User: The target is a DUF458 domain-containing protein from a Planctomycetota bacterium.

Target sequence: MWQTLTGDDVPDIAAAVRALCAGGGKAIHIGTDSKQRALSADYVTVIAVLDPGFGGRILYRRERAPRSRSLAEKLFREVALSLEAAGLLQQQGLEAVTVHVDANGDSKHESSRFVGALSGMVVGHGFHVRIKPEAWCATHVADSIAKDEMHRAA

Starting binder sequence: MSEEEEYQEKASEIFRDGFRRLQEIRREIKELELYKGVSEEVKRKHKRAGEVFEKIIAAAFSKDLESLEKLLKEFDEIYEEVLRELRRA

Backbone model:
């Protein structure tokens, strides 16, 4: 179930985003990050709709899965979840979707090995792509939600 | 570490703390609703805090530091006010 930052349910994510984009000029950013735990992982997908005037709206979905077996499995699942969300919006005629990928092209980072493949998946599905350090929707927003320990304790 | 990377890390700390505060309020409201109820004014302030936090996110990534500073102060004030009201009940 998609929700707002204060916990209101958003049962029809595509209708909600379409309403936010009424009048044009909005930018849609989608990113996924995860918190890997001993036996499970929490994946968080964020849709951020930005208004050039200022402000925006953040909608997110949390999903539990088995702990990933590798960095590659983690990164490809994150991108697949973002593409699933982007695809829902595209089916409703929403354009200008940018997908953020939690991977860095700088060779000093292990994730650099996968950037070409991950970026190719995003572009191949018809969306714009951002990688680290500009991938704030995944790297910072989704990351912060995924790491929230109070939510798990409840 | 580059200046850009340092900025992004500071922004991430702000987002993590703000999200945690919003969920703390959400959880306390849910608990109080089980046995005594919570005023509509407190619920409205919780939603306003969420709206201010969304503006903080937008300001941080557009690097509008003047707005960011103002919004962080507003968020802190709403957060403290809501917690004070919840804990008076």
């Amino acid at each position: 179930m998609w929700q707002t930052l204060t916990g209101d349910d958003v049962p029809d994510i595509a209708a909600a985003v379409r309403a936010l984009c009424a009048g044009g000029g909005k930018a849609i950013h989608i990113g996924t990050d995860s918190k890997q735990r001993a036996l499970s992982a929490d994946y968080v997908t964020v849709i951020a709709v930005l208004d050039p005037g200022f402000g925006g709206r953040i909608l997110y979905r949390r999903e539990r899965a088995p702990r990933s077996r590798s960095l590659a499995e983690k990164l490809f699942r994150e991108v697949a979840l973002s593409l699933e969300a982007a695809g829902l919006l595209q089916q409703q005629g929403l354009e200008a979707v940018t997908v953020h990928v939690d991977a860095n092209g700088d060779s000093k980072h292990e994730s650099s090995r996968f950037v070409g493949a991950l970026s190719g998946m995003v572009v191949g599905h018809g969306f714009h792509v951002r990688i680290k350090p500009e991938a704030w929707c995944a790297t910072h927003v989704a990351d912060s939600i995924a790491k929230d320990e109070m939510h798990r304790a409840a | 570490m580059s200046e850009e990377e340092e900025y992004q890390e500071k922004a991430s700390e702000i987002f993590r703390d703000g999200f945690r505060r919003l969920q703390e309020i959400r959880r306390e409201i849910k608990e109080l609703e089980l046995y005594k109820g919570v005023s509509e004014e407190v619920k409205r302030k919780h939603k306003r805090a969420g709206e201010v936090f969304e503006k903080i996110i937008a300001a941080a990534f557009s690097k509008d530091l003047e707005s960011l500073e103002k919004l962080l102060k507003e968020f802190d004030e709403i957060y403290e006010e809501v917690l004070r009201e919840l804990r008076r009940a």

Reply: All structures and binding effects here, however plausible, are computed rather than measured.

User: The first trial puts phenylalanine in place of Arg16, which in the binder's first helix forms a salt bridge with target Asp143 but lies near the like-charged Lys147. True or false: this is predicted to cost some binding.

Reply: False; predicted binding is retained. Phe16 rests against target Ser144 and Lys147, which, with the repulsion gone, may offset the lost salt bridge. The starting design remains the running best.

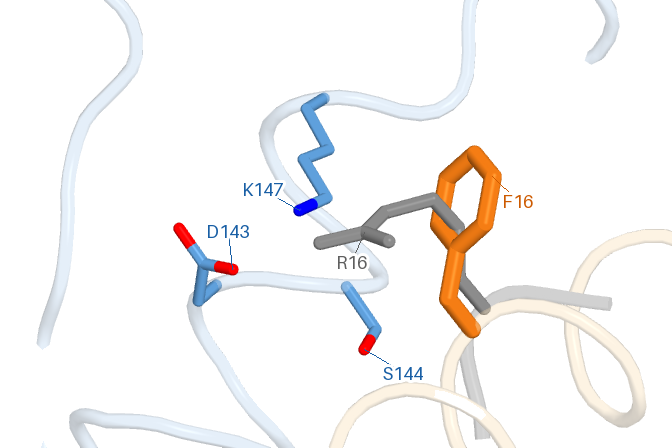
Phenylalanine in place of Arg16 near target Asp143, Ser144 and Lys147, with the old side chain gray, the new one orange and target residues blue. Throughout, dashed lines are the polar contacts of just the one model drawn; the discussion ignores those that don't recur across predictions.

User: Next, in the same helix, come tryptophan in place of Arg20, which grazes target Met150, and lysine in place of Arg26, which hydrogen-bonds to target Gln3 and lies against Gly7. Is the pair predicted to enhance affinity, reduce it or be neutral?

Reply: Affinity-reducing, so it is dropped. Trp20 only brushes target Ser144, and Lys26 loses the Gln3 bond. Lysine may lack arginine's reach, but either mutation could be responsible.

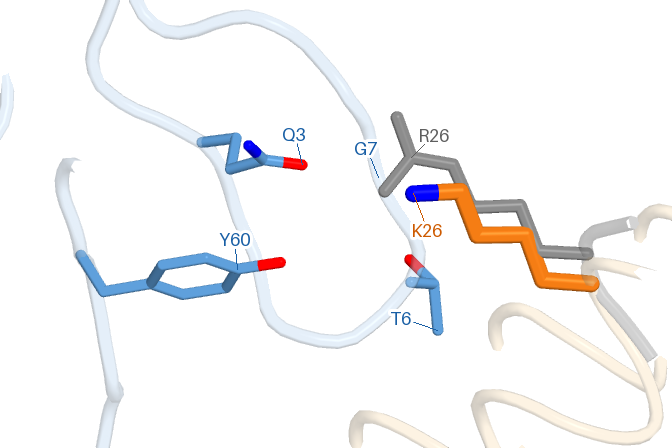
Lysine in place of Arg26, with target Gln3, Thr6, Gly7 and Tyr60.

User: In the binder's second helix, His46 leans on Thr6 in a target loop. Briefly: arginine in place of His46, and predicted binding?

Reply: Impairs it severely. Arg46 hydrogen-bonds to the Thr6 backbone, but binder Lys47 loses its salt bridge to target Asp8. The long, charged side chain may sit poorly against this loop. His46 stays.

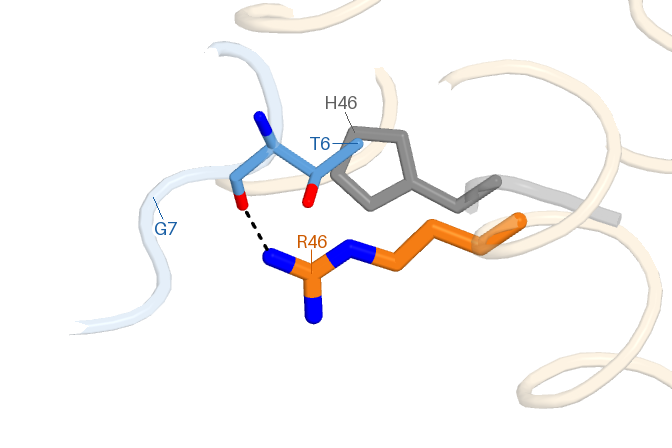
Arginine in place of His46, with target Thr6 and Gly7.

User: Take isoleucine in place of Arg20, at the fringe of target Met150, with leucine in place of Lys47, the partner of target Asp8. Does this variant represent a predicted improvement in binding?

Reply: No, a regression, and it is discarded. Ile20 finds no lasting contact, and Leu47 only skims target Thr6 and Asp8. Leucine cannot pair with an acid, though its share of the loss is unknown.

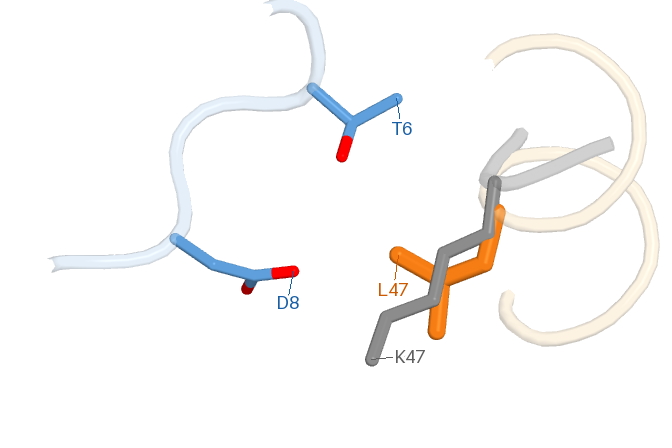
Leucine in place of Lys47, with target Thr6 and Asp8.

User: Now try histidine in place of Arg20 and serine in place of Glu54. From the second helix, Glu54 forms a salt bridge with Arg57 and a hydrogen bond to the Ile58 backbone, on a target strand. True or false: predicted binding suffers.

Reply: False; it holds about level. Ser54 still touches Arg57 but loses both polar links, while His20 settles against target Met150, possibly compensating. The running best is unchanged.

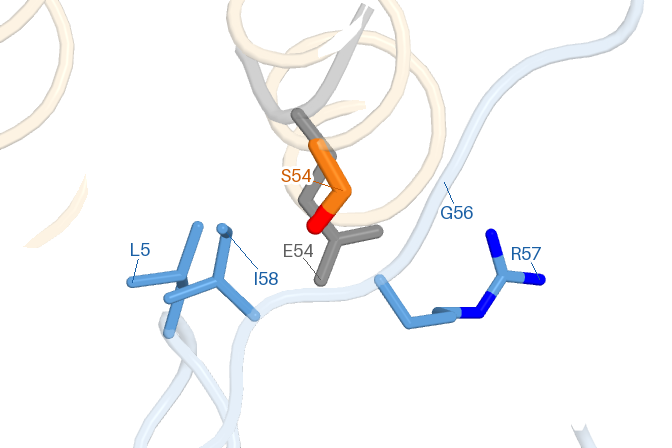
Serine in place of Glu54, with target Leu5, Gly56, Arg57 and Ile58.

User: Arg27, in the first helix, lies against target Met150. How would you categorise asparagine in place of Arg27?

Reply: Affinity-neutral in the predictions. Asn27 hydrogen-bonds to the Met150 backbone, apparently an even trade for the longer side chain's packing. It is not kept.

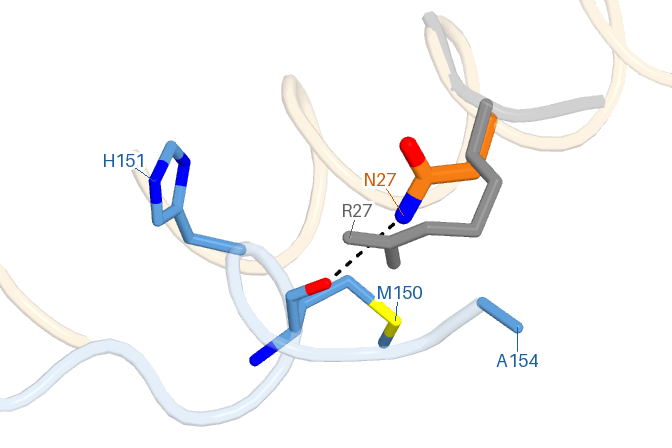
Asparagine in place of Arg27, with target Met150, His151 and Ala154.

User: This trial has glutamine in place of Glu24, a first-helix residue also touching target Met150, and arginine in place of Lys47, which pairs with target Asp8. Briefly, the expected effect on binding?

Reply: Essentially none, so neither is adopted. Gln24 keeps the Met150 contact, while Arg47 loses Asp8 and just grazes target Thr6. That salt bridge therefore seems dispensable, and its loss alone may not explain the earlier setbacks.

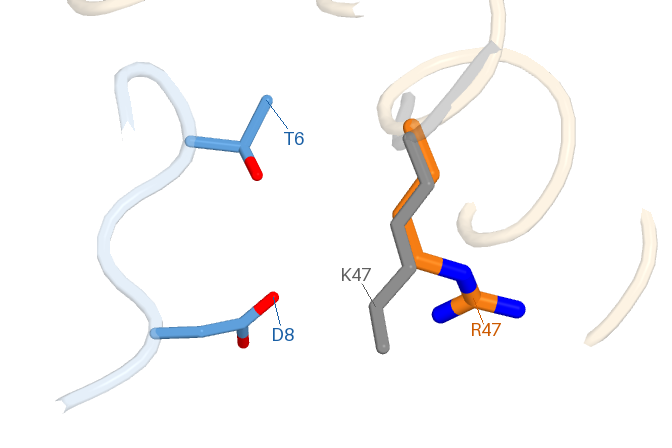
Arginine in place of Lys47, with target Thr6 and Asp8.

User: Phe61, in the second helix, sits against Trp136 and His140 on a target helix. Is histidine in place of Phe61 predicted to improve binding?

Reply: Yes, an improvement, and this becomes the running best. His61 keeps both contacts, and binder Ile57 now reaches target Val141, although binder Ser12 loses its hydrogen bond to His140. A smaller, more polar ring may let the helices sit closer.

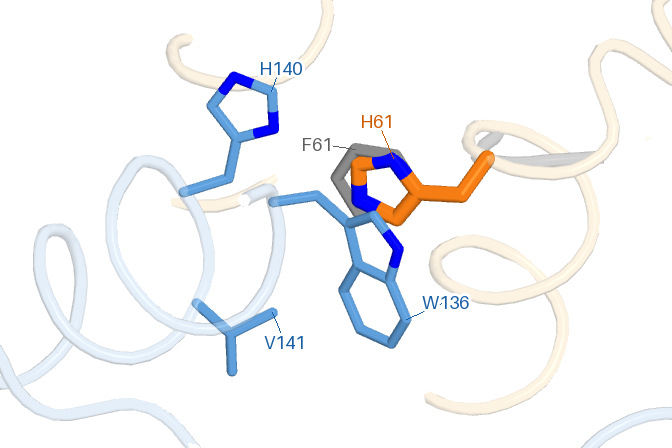
Histidine in place of Phe61, with target Trp136, His140 and Val141.

User: On that design, put tyrosine in place of both Gln23 and Glu54. Gln23, in the first helix, hydrogen-bonds to the target's Leu5 backbone; Glu54 holds target Arg57 and Ile58 and touches Leu5 and Gly56. True or false: predicted binding is lost.

Reply: True, by a large margin, and the pair is dropped. No reliable binding arrangement emerges, so new contacts cannot be described. Bulky rings may not fit where slimmer side chains reached the target's backbone.

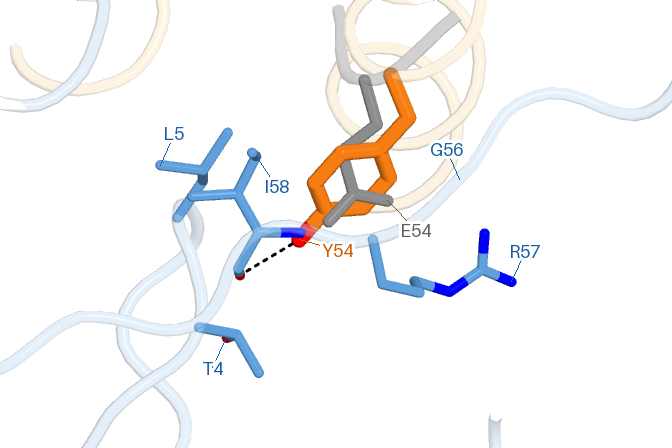
Tyrosine in place of Glu54, with target Thr4, Leu5, Gly56, Arg57 and Ile58.

User: In the first helix, try tyrosine in place of Gln8, which hydrogen-bonds to target His140, and glutamate in place of Leu22, which touches target Leu5. Which category do the predictions give?

Reply: Strongly affinity-reducing, so neither is kept. Tyr8 leaves His140 for target Trp136, Glu22 shifts to target Thr6, and binder Gln23 loses its bond to Leu5. Both losing the His140 bonds and putting a charge beside a hydrophobic residue could hurt.

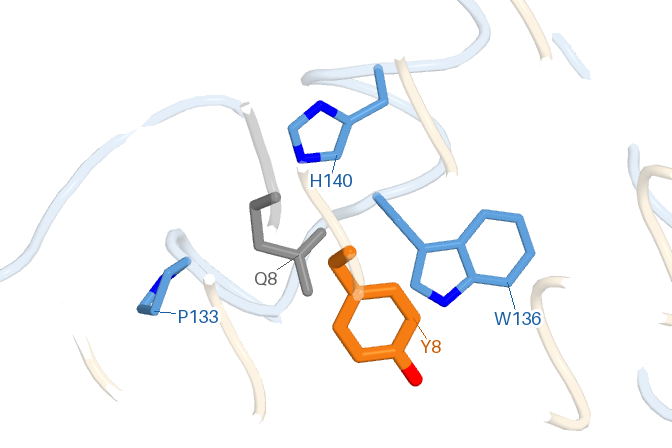
Tyrosine in place of Gln8, with target Pro133, Trp136 and His140.

User: Next are serine in place of Arg26, the partner of target Gln3, and valine in place of Ala58, which faces target Gly55 from the second helix. Briefly, what happens to modelled binding?

Reply: It falls sharply, and both are discarded. Ser26 bonds to the target's Thr6 backbone instead of Gln3, and Val58 still meets Gly55. Serine may be too short, or valine too bulky against the strand.

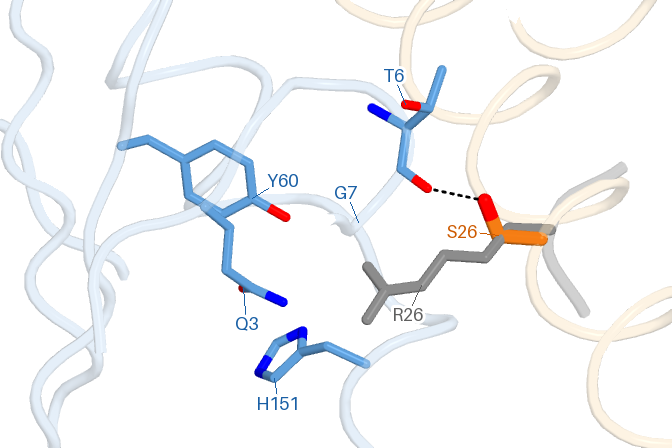
Serine in place of Arg26, with target Gln3, Thr6, Gly7, Tyr60 and His151.

User: Return to the binder position resting on target Thr6. Is phenylalanine in place of His46 a predicted improvement?

Reply: No; binding is neither better nor worse, and His46 stays. Phe46 lies against Thr6 too. Given arginine's result, a compact, uncharged ring seems to suit this spot.

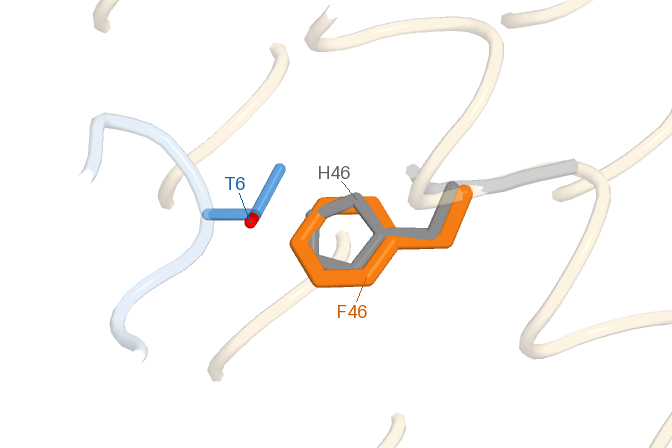
Phenylalanine in place of His46, with target Thr6.

User: Now combine threonine in place of Ser12, which meets target His140 from the first helix, with serine in place of Glu54, the link to target Arg57 and Ile58. True or false: this is expected to cost binding.

Reply: True, heavily, so the running best stands. Thr12 and Ser54 make only glancing contacts. Ser54 was tolerated earlier, so threonine's extra methyl may crowd His140, but that earlier design also had His20 and Phe61, leaving the cause open.

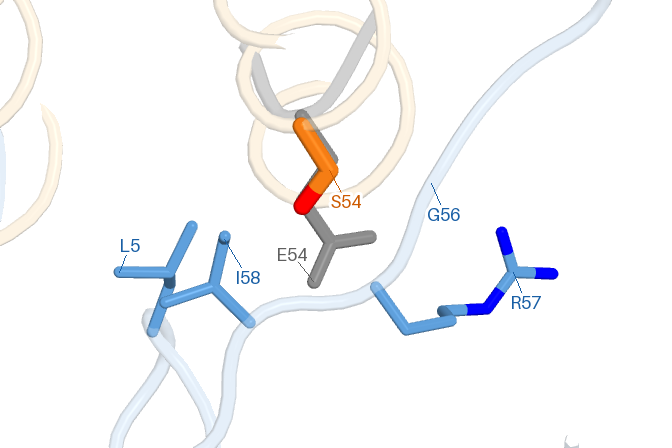
Serine in place of Glu54, with target Leu5, Gly56, Arg57 and Ile58.

User: How would you categorise leucine in place of Glu24, the binder residue against target Met150?

Reply: Strongly affinity-reducing, as predicted here, and not kept. The binder docks differently, with Leu24 merely brushing target Thr6. Since glutamine was tolerated, a hydrophobic side chain here may encourage another arrangement, though the contacts do not show why.

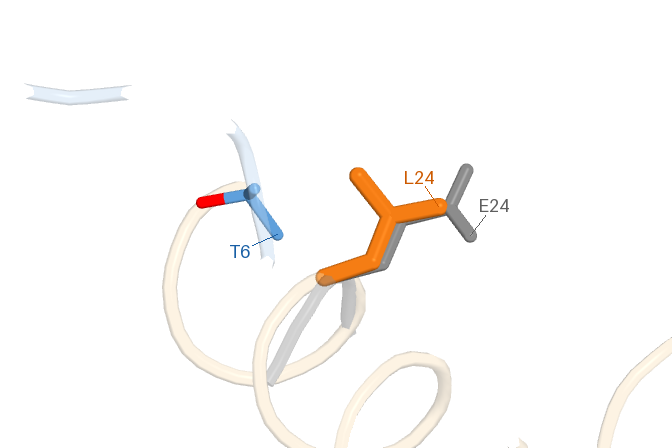
Leucine in place of Glu24 near target Thr6, with the old binder laid onto the new pose.

User: Take leucine in place of Phe19, which reaches from the first helix to target Leu5, Tyr60, Ile145 and Asp148, and tyrosine in place of His46, beside target Thr6. Briefly, the effect on predicted binding?

Reply: Impairs it greatly, so both are dropped. Leu19 touches only target Ser144 and Ile145, suggesting it cannot span the site. But Tyr46 hydrogen-bonds to the Thr6 backbone, as the poorly performing Arg46 did, so it may contribute too.

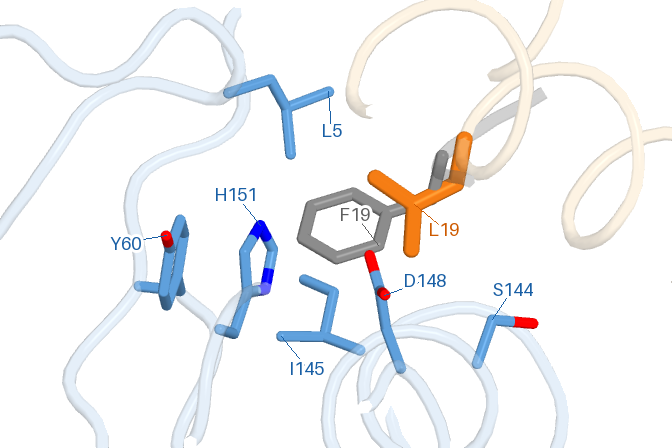
Leucine in place of Phe19, with target Leu5, Tyr60, Ser144, Ile145, Asp148 and His151.

User: Consider valine in place of Phe15, which meets target His140 from the first helix, and tyrosine in place of Ser62, a second-helix residue with no stable target contact. Does predicted binding improve?

Reply: Yes, and this becomes the running best. Val15 touches target His140 and Val141, while Tyr62 reaches Leu50 on a target strand. Binder Phe19 trades target Tyr60 for Ser144, and binder Ile57 gains Trp136. Valine may allow a closer fit while tyrosine extends the interface, but neither is tested alone.

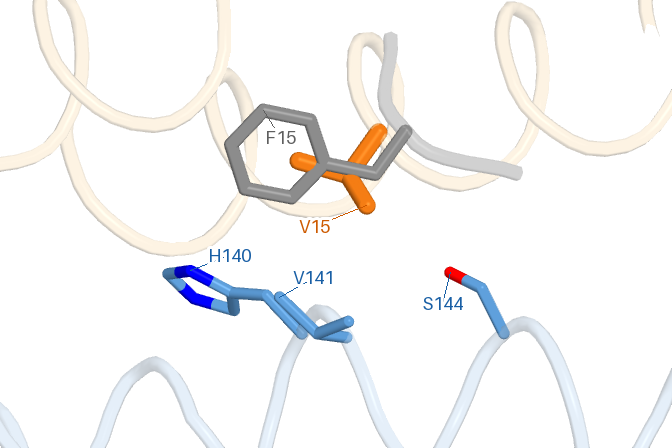
Valine in place of Phe15, with target His140, Val141 and Ser144.

User: Which design is best overall, and what does this target want from a binder?

Reply: The best carries Val15, His61 and Tyr62. Its predicted binding is far better than the starting design's, with a confidently modelled interface in which His61 also hydrogen-bonds to target Trp136.

Final sequence: MSEEEEYQEKASEIVRDGFRRLQEIRREIKELELYKGVSEEVKRKHKRAGEVFEKIIAAAHYKDLESLEKLLKEFDEIYEEVLRELRRA

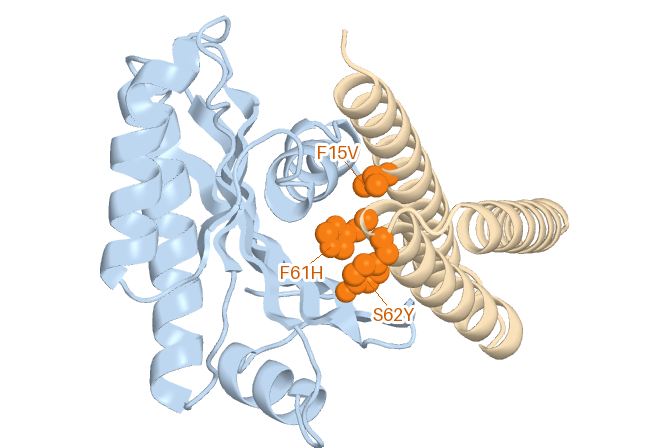
The final complex, with the target pale blue, the binder pale orange and side chains that differ from the start as orange spheres.

The predictions favor modest side chains against the target helix bearing Trp136, His140 and Val141: the binder's hydrogen-bonding Gln8, small Ser12, hydrophobic Val15 and Ile57, and polar ring His61. Larger aromatics appear to suit binder positions 19, spanning target Leu5 and Ile145, and 62, reaching Leu50.

Along the target's loop and strands, they favor keeping the binder's Gln23, Arg26 and Glu54 for polar links, hydrophobic Leu22, small Ala58, and histidine or phenylalanine at 46. Binder positions 16 and 27 look more tolerant, as does the salt bridge from 47.

The clearest things to avoid are arginine at binder position 46 and leucine at 24, each predicted to be very costly alone. Paired mutations also caution, less certainly, against shrinking Phe19 or Arg26, charging position 22, or adding bulk at 8, 12, 23, 54 or 58.